The target is the ferrous iron transporter FeoA-like domain-containing protein from Erysipelotrichaceae.

Target sequence: MPLTLADVGKAYTIVRITGKDEVRTHLRNLGFVENGIVSIVSSINGNLIVEVKDCRMAMNESLARRIMV

Starting nanobody, numbered sequentially along the chain: QVQLVESGGGLVQPGGSLRLSCAASRSLSGIVWVGWYRQAPGKERESVASHLTGLPPEYADSVKGRFTISRDNAKNTVYLQMNSLKPEDTAVYYCTTLDDDDDDLSWGQGTQVTVSS

Folding the sequences together gives this model.
Amino acid sequence: MPLTLADVGKAYTIVRITGKDEVRTHLRNLGFVENGIVSIVSSINGNLIVEVKDCRMAMNESLARRIMV
Amino acid sequence: QVQLVESGGGLVQPGGSLRLSCAASRSLSGIVWVGWYRQAPGKERESVASHLTGLPPEYADSVKGRFTISRDNAKNTVYLQMNSLKPEDTAVYYCTTLDDDDDDLSWGQGTQVTVSS
Repeated sequence: MPLTLADVGKAYTIVRITGKDEVRTHLRNLGFVENGIVSIVSSINGNLIVEVKDCRMAMNESLARRIMV
Repeated sequence: QVQLVESGGGLVQPGGSLRLSCAASRSLSGIVWVGWYRQAPGKERESVASHLTGLPPEYADSVKGRFTISRDNAKNTVYLQMNSLKPEDTAVYYCTTLDDDDDDLSWGQGTQVTVSS
């Protein structure tokens, strides 16, 4: 499922990064990779704080939707 | 913007079968993920079945062995075959899709399934 449909506060394994080449490369450079662990720290009005590799970062729903768990 | 229209819902007796259809407004070839979700009155929407292209389908534990997700690319249609239906399967069923090129999820309007004697 896209990460935007996942439960807040649960850890998920990334199974795929989707989208155009530029978006996929950008997400991989940020640390979002297949078999990596991701969680949603908070989700407010389409603005997500996500955690990967012990780093928290902000992203919008459009970008988060590319992370399949 | 893919438009999705669900159909095939209705009233069925316990133990019966239904096949839900989700017709897409354009080719499924660009669709990387499809999902069936359901919502019963007073409950939160829940995942029923999903398929990420290139991987096996996934099912909720409550429907494993009874429900099957499939698709027909020639008809641009996703299906949910529902067998051995139970009263707890009563809900509005929604299909959803994610495209590689689209920025948003597409959702259908839903089709009602009622399992009752």

Every structure and binding outcome here is a computed prediction, and nothing has been measured.

What happens when the binder gives up an aspartate in CDR3 and takes one on in CDR1, with S29D/D103N?

Result: Predicted binding is improved, and this variant becomes the parent sequence, on which further mutations are made. Binder N103 keeps the backbone hydrogen bond to target R65 and now rests against target S62, while binder L98 gains contact with target R66. Position 29 makes no lasting contact before or after, so D103N is the likelier contributor, though the round does not separate the two.

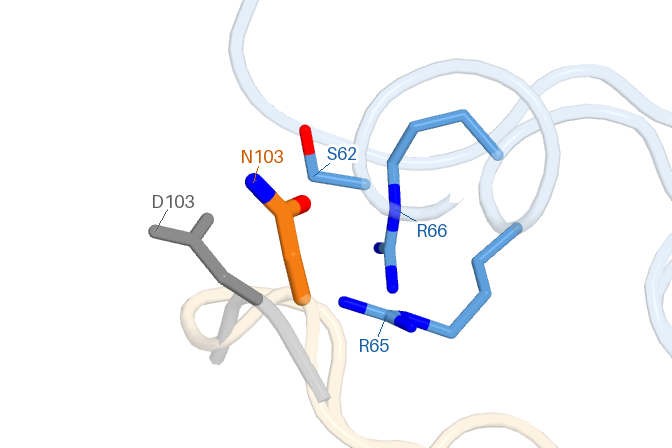
Binder mutation D103N, with the old side chain in gray, the new one in orange, and target S62, R65 and R66 in blue. Each close-up shows one of several predicted models, with close polar atoms joined by dashes; some don't hold up in repeat predictions, and the text doesn't count them.

How does CDR3 fare with two of its acidic residues made neutral, in D100Q/D102Y?

Result: The variant ranks lower, and the parent sequence stays. Binder Q100 still hydrogen-bonds to the backbone of target G19, and both mutated positions bond through their backbones to target R66. However, binder D104 loses its salt bridge to target R65. Shedding negative charge beside these arginines may be the cost.

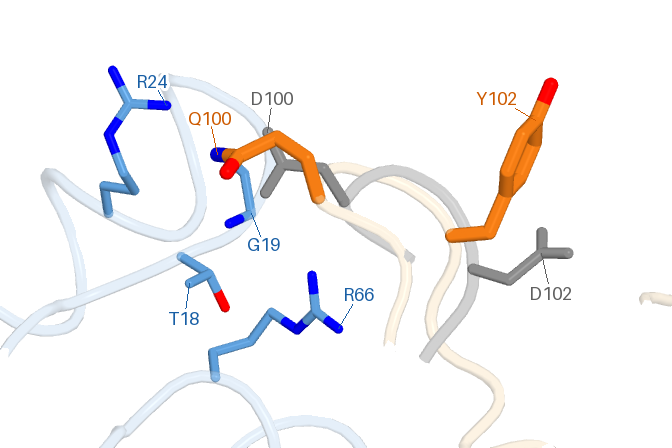
D100Q/D102Y beside target T18, G19, R24 and R66.

Suppose a round shrinks one side chain in CDR1 and one in CDR3. What does W33V/L105S do?

Result: The predicted loss is large, and the variant cannot be placed reliably on the target. In the parent sequence, binder W33 lies against target M1, P2, L5 and M68, and binder L105 against target P2 and L5. A short valine and a polar serine probably leave much of this nonpolar patch uncovered.

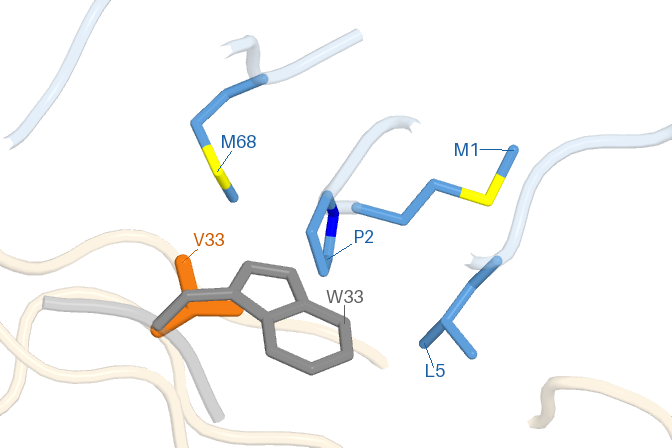
W33V laid onto the parent's pose, with target M1, P2, L5 and M68.

What about D101Q/N103Y, which removes a charge from CDR3 and adds a ring?

Result: This pair underperforms in silico. Binder D101 forms a salt bridge with target K20, whereas Q101 only grazes target K20 and R66. Binder Y103 keeps the asparagine's contacts with target S62 and R65, so the missing charge pair is the more visible explanation.

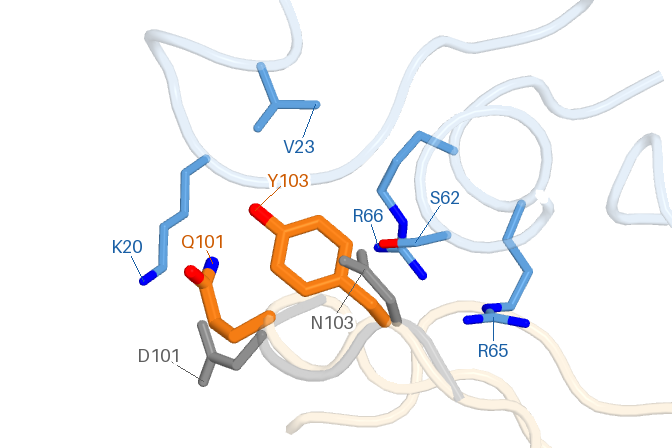
D101Q/N103Y among target K20, V23, S62, R65 and R66.

If one binder leucine gets smaller and another larger, as in L52V/L105F, which way does the prediction move?

Result: Predicted binding is reduced. In CDR2, V52 still meets target R16 and M68, and in CDR3, F105 reaches target R65 as well as P2 and L5. Yet binder framework residues Y37 and W107 both lose contact with target L5, and binder L98 leaves target R66. The larger ring may disturb its neighbors' packing.

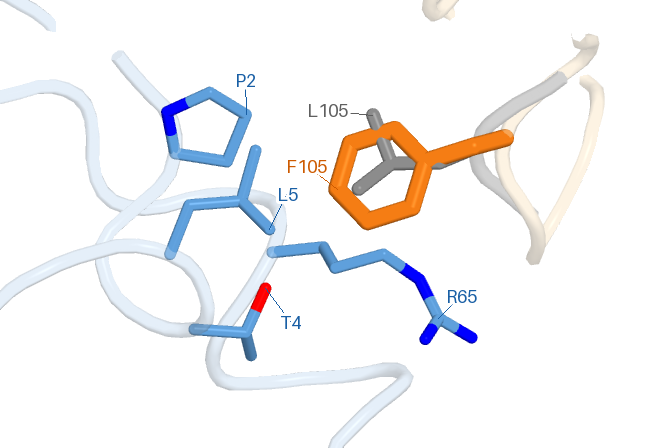
L105F with target P2, T4, L5 and R65.

What follows from W33L/L98D, with a leucine in CDR1 and another acid in CDR3?

Result: The design ranks far lower, with no trustworthy binding arrangement. Leucine offers less surface than binder W33 spreads over target M1, P2, L5 and M68. Binder L98 lies against target P2, R65 and R66, and although aspartate might seem to suit arginines, this spot may depend on nonpolar packing. Either mutation could be responsible.

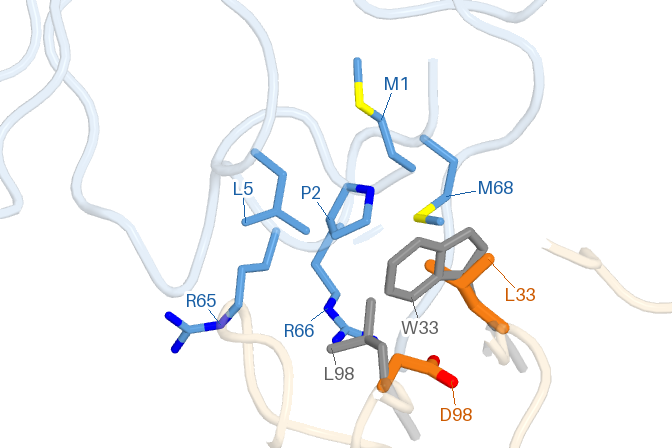
W33L/L98D superimposed on the parent's pose, with target M1, P2, L5, R65, R66 and M68.

Does it matter where a CDR3 charge sits, if D102Q/N103D moves it along by one residue?

Result: The move is expected to reduce affinity. Binder Q102 keeps the backbone hydrogen bond to target R66, while D103 keeps the one to target R65 and hydrogen-bonds to target S62. These contacts do not explain the loss, though it agrees with the first round, where the N103 variant ranks above the D103 one.

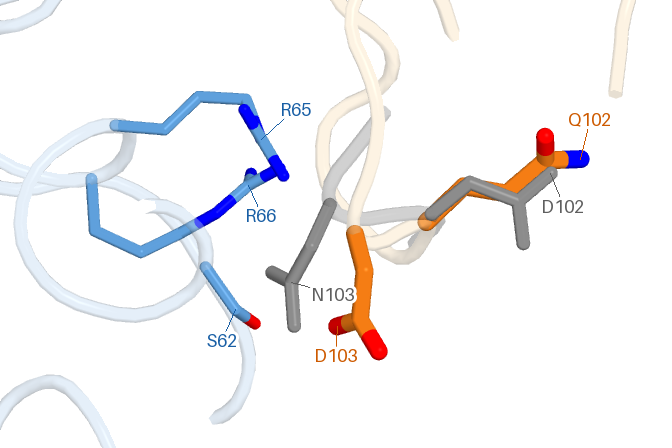
D102Q/N103D next to target S62, R65 and R66.

How does W33I/D101A do, with a branched side chain in CDR1 and a small one in CDR3?

Result: It underperforms badly in silico, and no dependable pose emerges. The mutations remove both the tryptophan ring and the acid that pairs with target K20. Valine, leucine and isoleucine at binder position 33 now share this outcome, suggesting that hydrophobicity alone cannot replace the broad ring, although each comes with a second mutation.

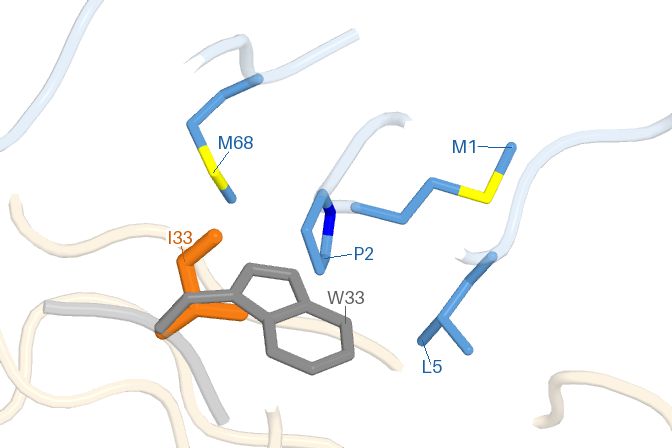
W33I overlaid on the parent's pose, beside target M1, P2, L5 and M68.

And if two binder leucines become aspartate and proline, in L52D/L98P?

Result: Predicted binding is sharply reduced, and the binder's placement is uncertain. In the parent sequence, L52 sits against target R16 and M68. Aspartate there would bring a charge close to the methionine, while proline at 98 could reshape CDR3 where it meets target P2, R65 and R66.

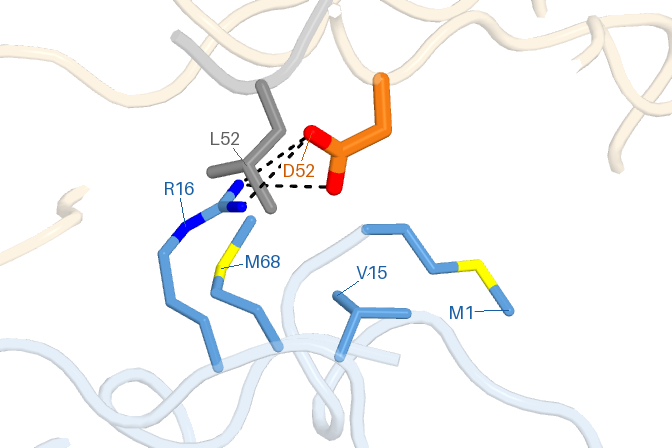
L52D with target M1, V15, R16 and M68.

What is the effect of N103F/L105V, which enlarges one CDR3 side chain and shortens another?

Result: The pair brings a large predicted loss. Binder F103 only brushes target R65 and R66, without the asparagine's backbone hydrogen bond or its contact with target S62. Binder V105 scarcely reaches target P2 and L5, and binder Y37 also parts from target L5. The interface appears to loosen at both sites.

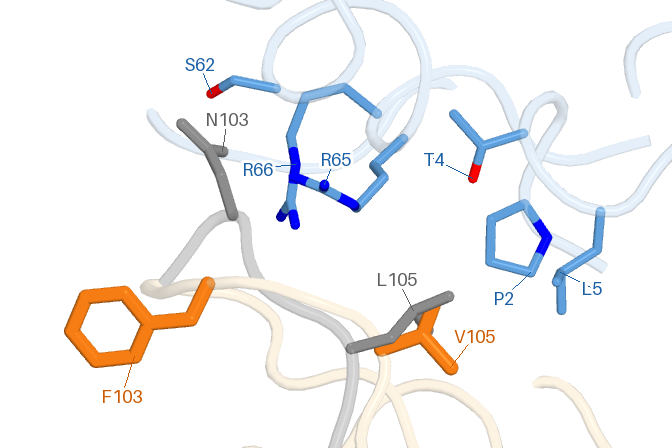
N103F/L105V near target P2, T4, L5, S62, R65 and R66.

Where does the design land with two new aromatic rings in CDR3, from L98F/D102Y?

Result: It outperforms the parent sequence in silico and replaces it. Binder F98 keeps the leucine's contacts with target P2 and R65 and trades target R66 for T18 and M68, plausibly filling the space more completely. Binder Y102 has no persistent contact.

Elsewhere, binder L55 meets target V15, binder N103 bonds to the backbone of target S62, and the backbone bond to target R66 passes from binder D99 to D100. The gain comes even though binder Y37 leaves target L5 and binder D104 loses its salt bridge. The contacts point toward F98, but its effect is not isolated.

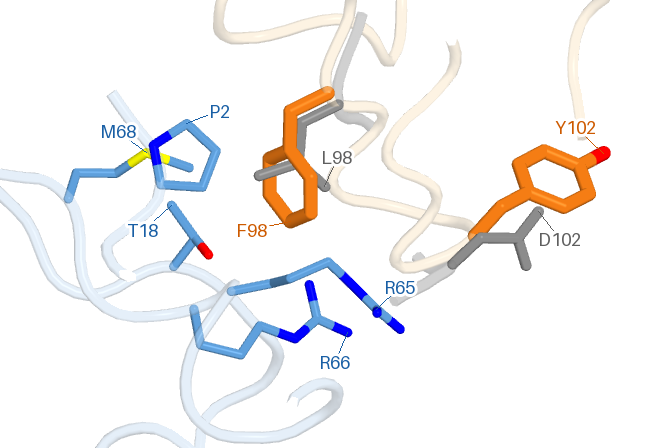
L98F/D102Y with target P2, T18, R65, R66 and M68.

On this new parent sequence, what comes of a polar residue in CDR2 and a longer acid in CDR3, L52Q/D100E?

Result: The variant ranks lower. Binder Q52 hydrogen-bonds to the backbone of target M1 but gives up packing with target R16 and M68, and binder T53 loses its hydrogen bonds to that arginine. Binder E100 forms a salt bridge with target R16, replacing the aspartate's bridge to target R66 and bond to target G19. The new polar contacts apparently do not repay those lost.

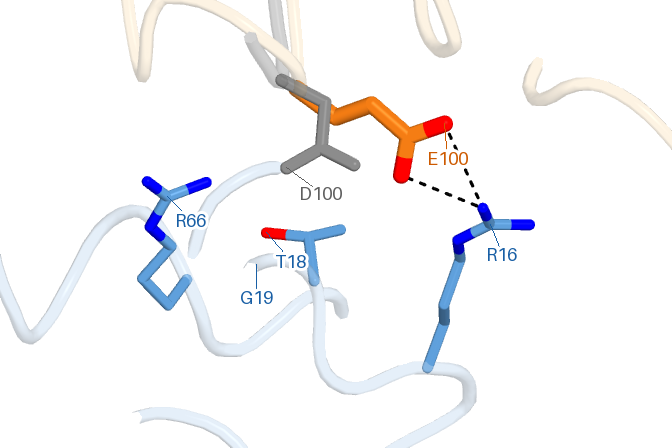
D100E amid target R16, T18, G19 and R66.

What if CDR3 becomes more hydrophobic, through D100A/L105F?

Result: Affinity is expected to fall steeply. Binder A100 touches target T18 and keeps its backbone bond to target R66, but a methyl group cannot supply the salt bridge to that arginine or the hydrogen bond to target G19. Binder F105 adds contacts with target P2 and R65. The missing carboxylate is a plausible cause, although F105 also appears in an earlier losing round.

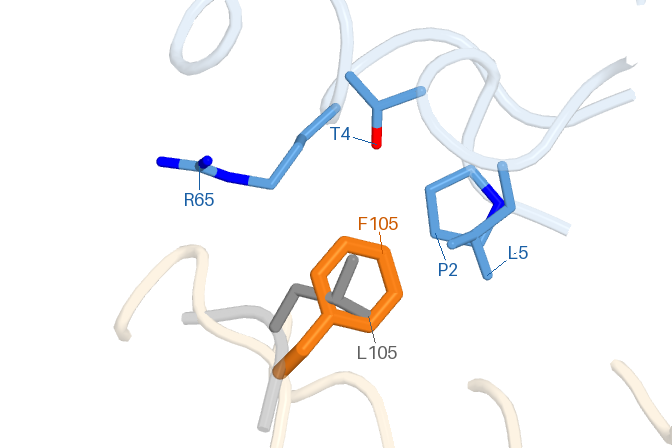
L105F alongside target P2, T4, L5 and R65.

What does T53I/L55V bring, removing a hydroxyl from CDR2 and shortening a nearby leucine?

Result: Predicted binding is essentially unchanged, and the parent sequence stays. Binder I53 keeps the backbone hydrogen bond to target R16 but cannot make the one formed by the threonine's hydroxyl. Binder V55 only skims target V15 and R16, whereas the leucine rests against V15. Binder L52 gains contact with target V15, which may compensate, or the lost contacts may simply matter little.

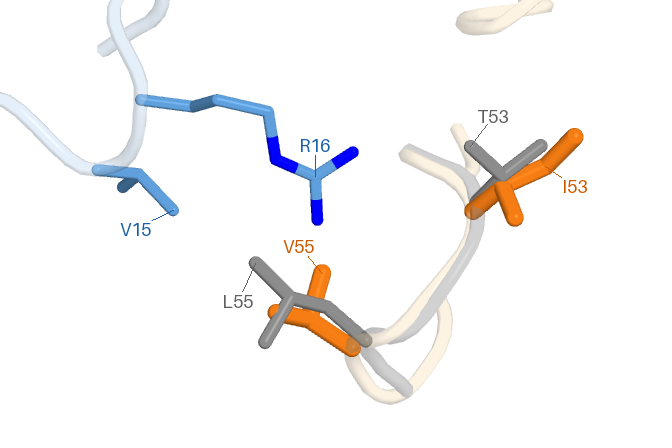
T53I/L55V next to target V15 and R16.

How does the target receive L55D/N103Y, an acid in CDR2 and a tyrosine in CDR3?

Result: Predicted binding is greatly reduced. Binder D55 exchanges packing against target V15 for a salt bridge with target R16. Binder Y103 touches target G19 and R66 but, of the asparagine's hydrogen bonds to target S62 and R65, keeps only the backbone bond to R65. Binder D100 also loses its hold on target R66. One new salt bridge seems a poor trade for this network.

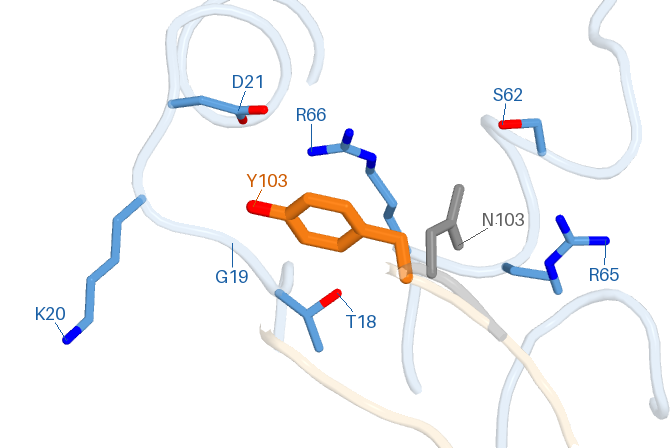
N103Y surrounded by target residues including G19, S62, R65 and R66.

What does F98L/N103E do, restoring the CDR3 leucine while adding a glutamate?

Result: This variant ranks far below the parent sequence. Binder L98 does not reach target T18, binder E103 retains only the backbone bond to target R65, and binder D100 loses its salt bridge to target R66. Earlier contacts return at binder positions 99, 102 and 104, but apparently count for less than those of the ring and the asparagine together.

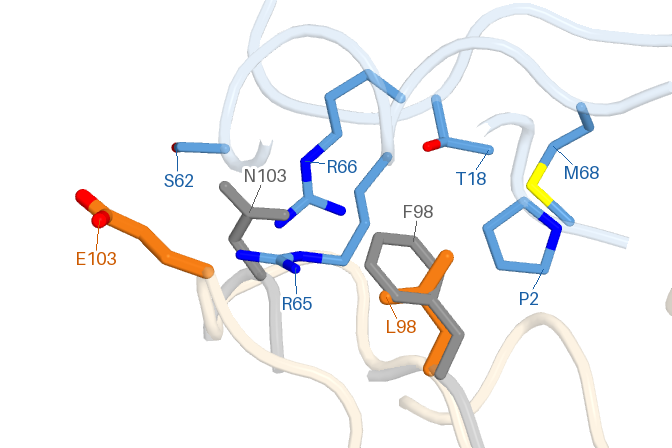
F98L/N103E with target P2, T18, S62, R65, R66 and M68.

What happens when L52A/G54Y shifts bulk along CDR2?

Result: The predicted loss is substantial. Binder A52 no longer stays in contact with the target, and although Y54 leans on target R16, binder T53 loses its hydrogen bonds to that residue. Those bonds also vanish in the L52Q variant, which suggests that nonpolar packing at 52 helps position the loop. Replacing a flexible glycine may add strain.

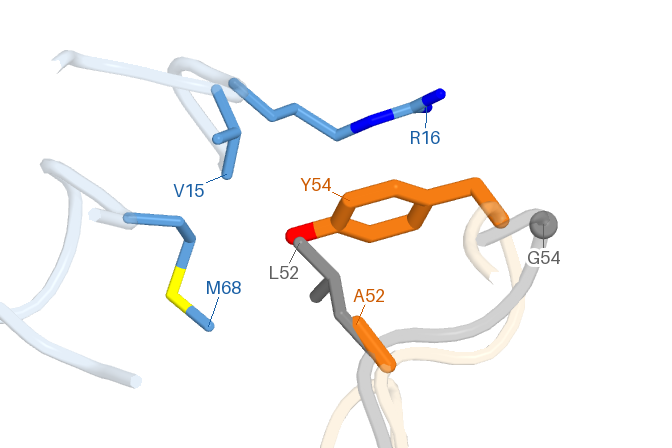
L52A/G54Y beside target V15, R16 and M68.

What should we expect from I31V/P57K, which trims a CDR1 side chain and swaps a CDR2 proline for lysine?

Result: The pair is expected to enhance affinity, and both mutations are kept. Neither position has a lasting target contact before or after, and binder T53 even loses its side-chain hydrogen bond to target R16 while keeping its backbone bond. The contacts do not account for the gain.

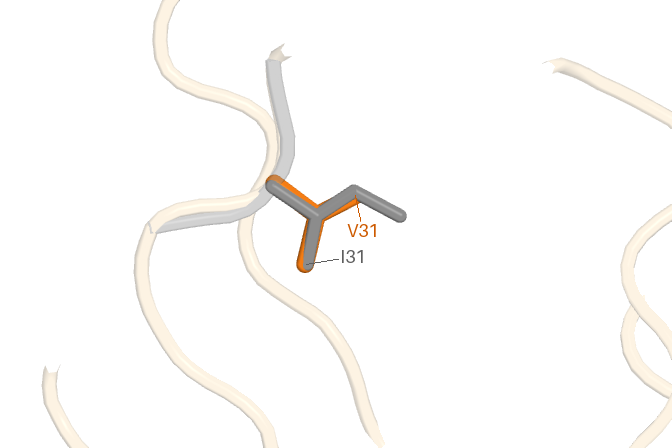
Binder mutation I31V, with no target residue near enough to be drawn.

The best design overall carries S29D/I31V/P57K/L98F/D102Y/D103N, ranks far higher than the starting nanobody, and has a confidently predicted interface.

Final sequence: QVQLVESGGGLVQPGGSLRLSCAASRSLDGVVWVGWYRQAPGKERESVASHLTGLPKEYADSVKGRFTISRDNAKNTVYLQMNSLKPEDTAVYYCTTFDDDYNDLSWGQGTQVTVSS

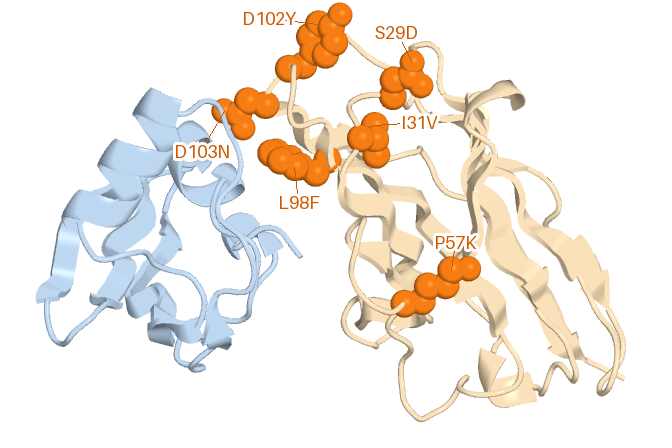
The whole final complex, with the target in pale blue, the binder in pale orange, and side chains that differ from the start as orange spheres.

So what does this target want from a binder? The predictions favor broad nonpolar cover for target M1, P2, L5 and M68, supplied by tryptophan at binder position 33 and phenylalanine at 98, with binder L105 and W107 against target L5. In CDR2 they favor leucine at 52 against target R16 and M68, beside a backbone hydrogen bond from position 53 to that arginine. In CDR3 they favor short polar side chains: aspartate at 100 for target G19 and R66, and asparagine at 103 for target S62 and R65.

The predictions disfavor smaller aliphatic residues at binder position 33, smaller or polar ones at 52, aspartate or proline at 98, rings or acids at 103, and every replacement tried for D100 or L105. New salt bridges to target R16 do not rescue variants that give up existing packing and hydrogen bonds. Because the mutations come in pairs, each of these preferences is an inference across rounds.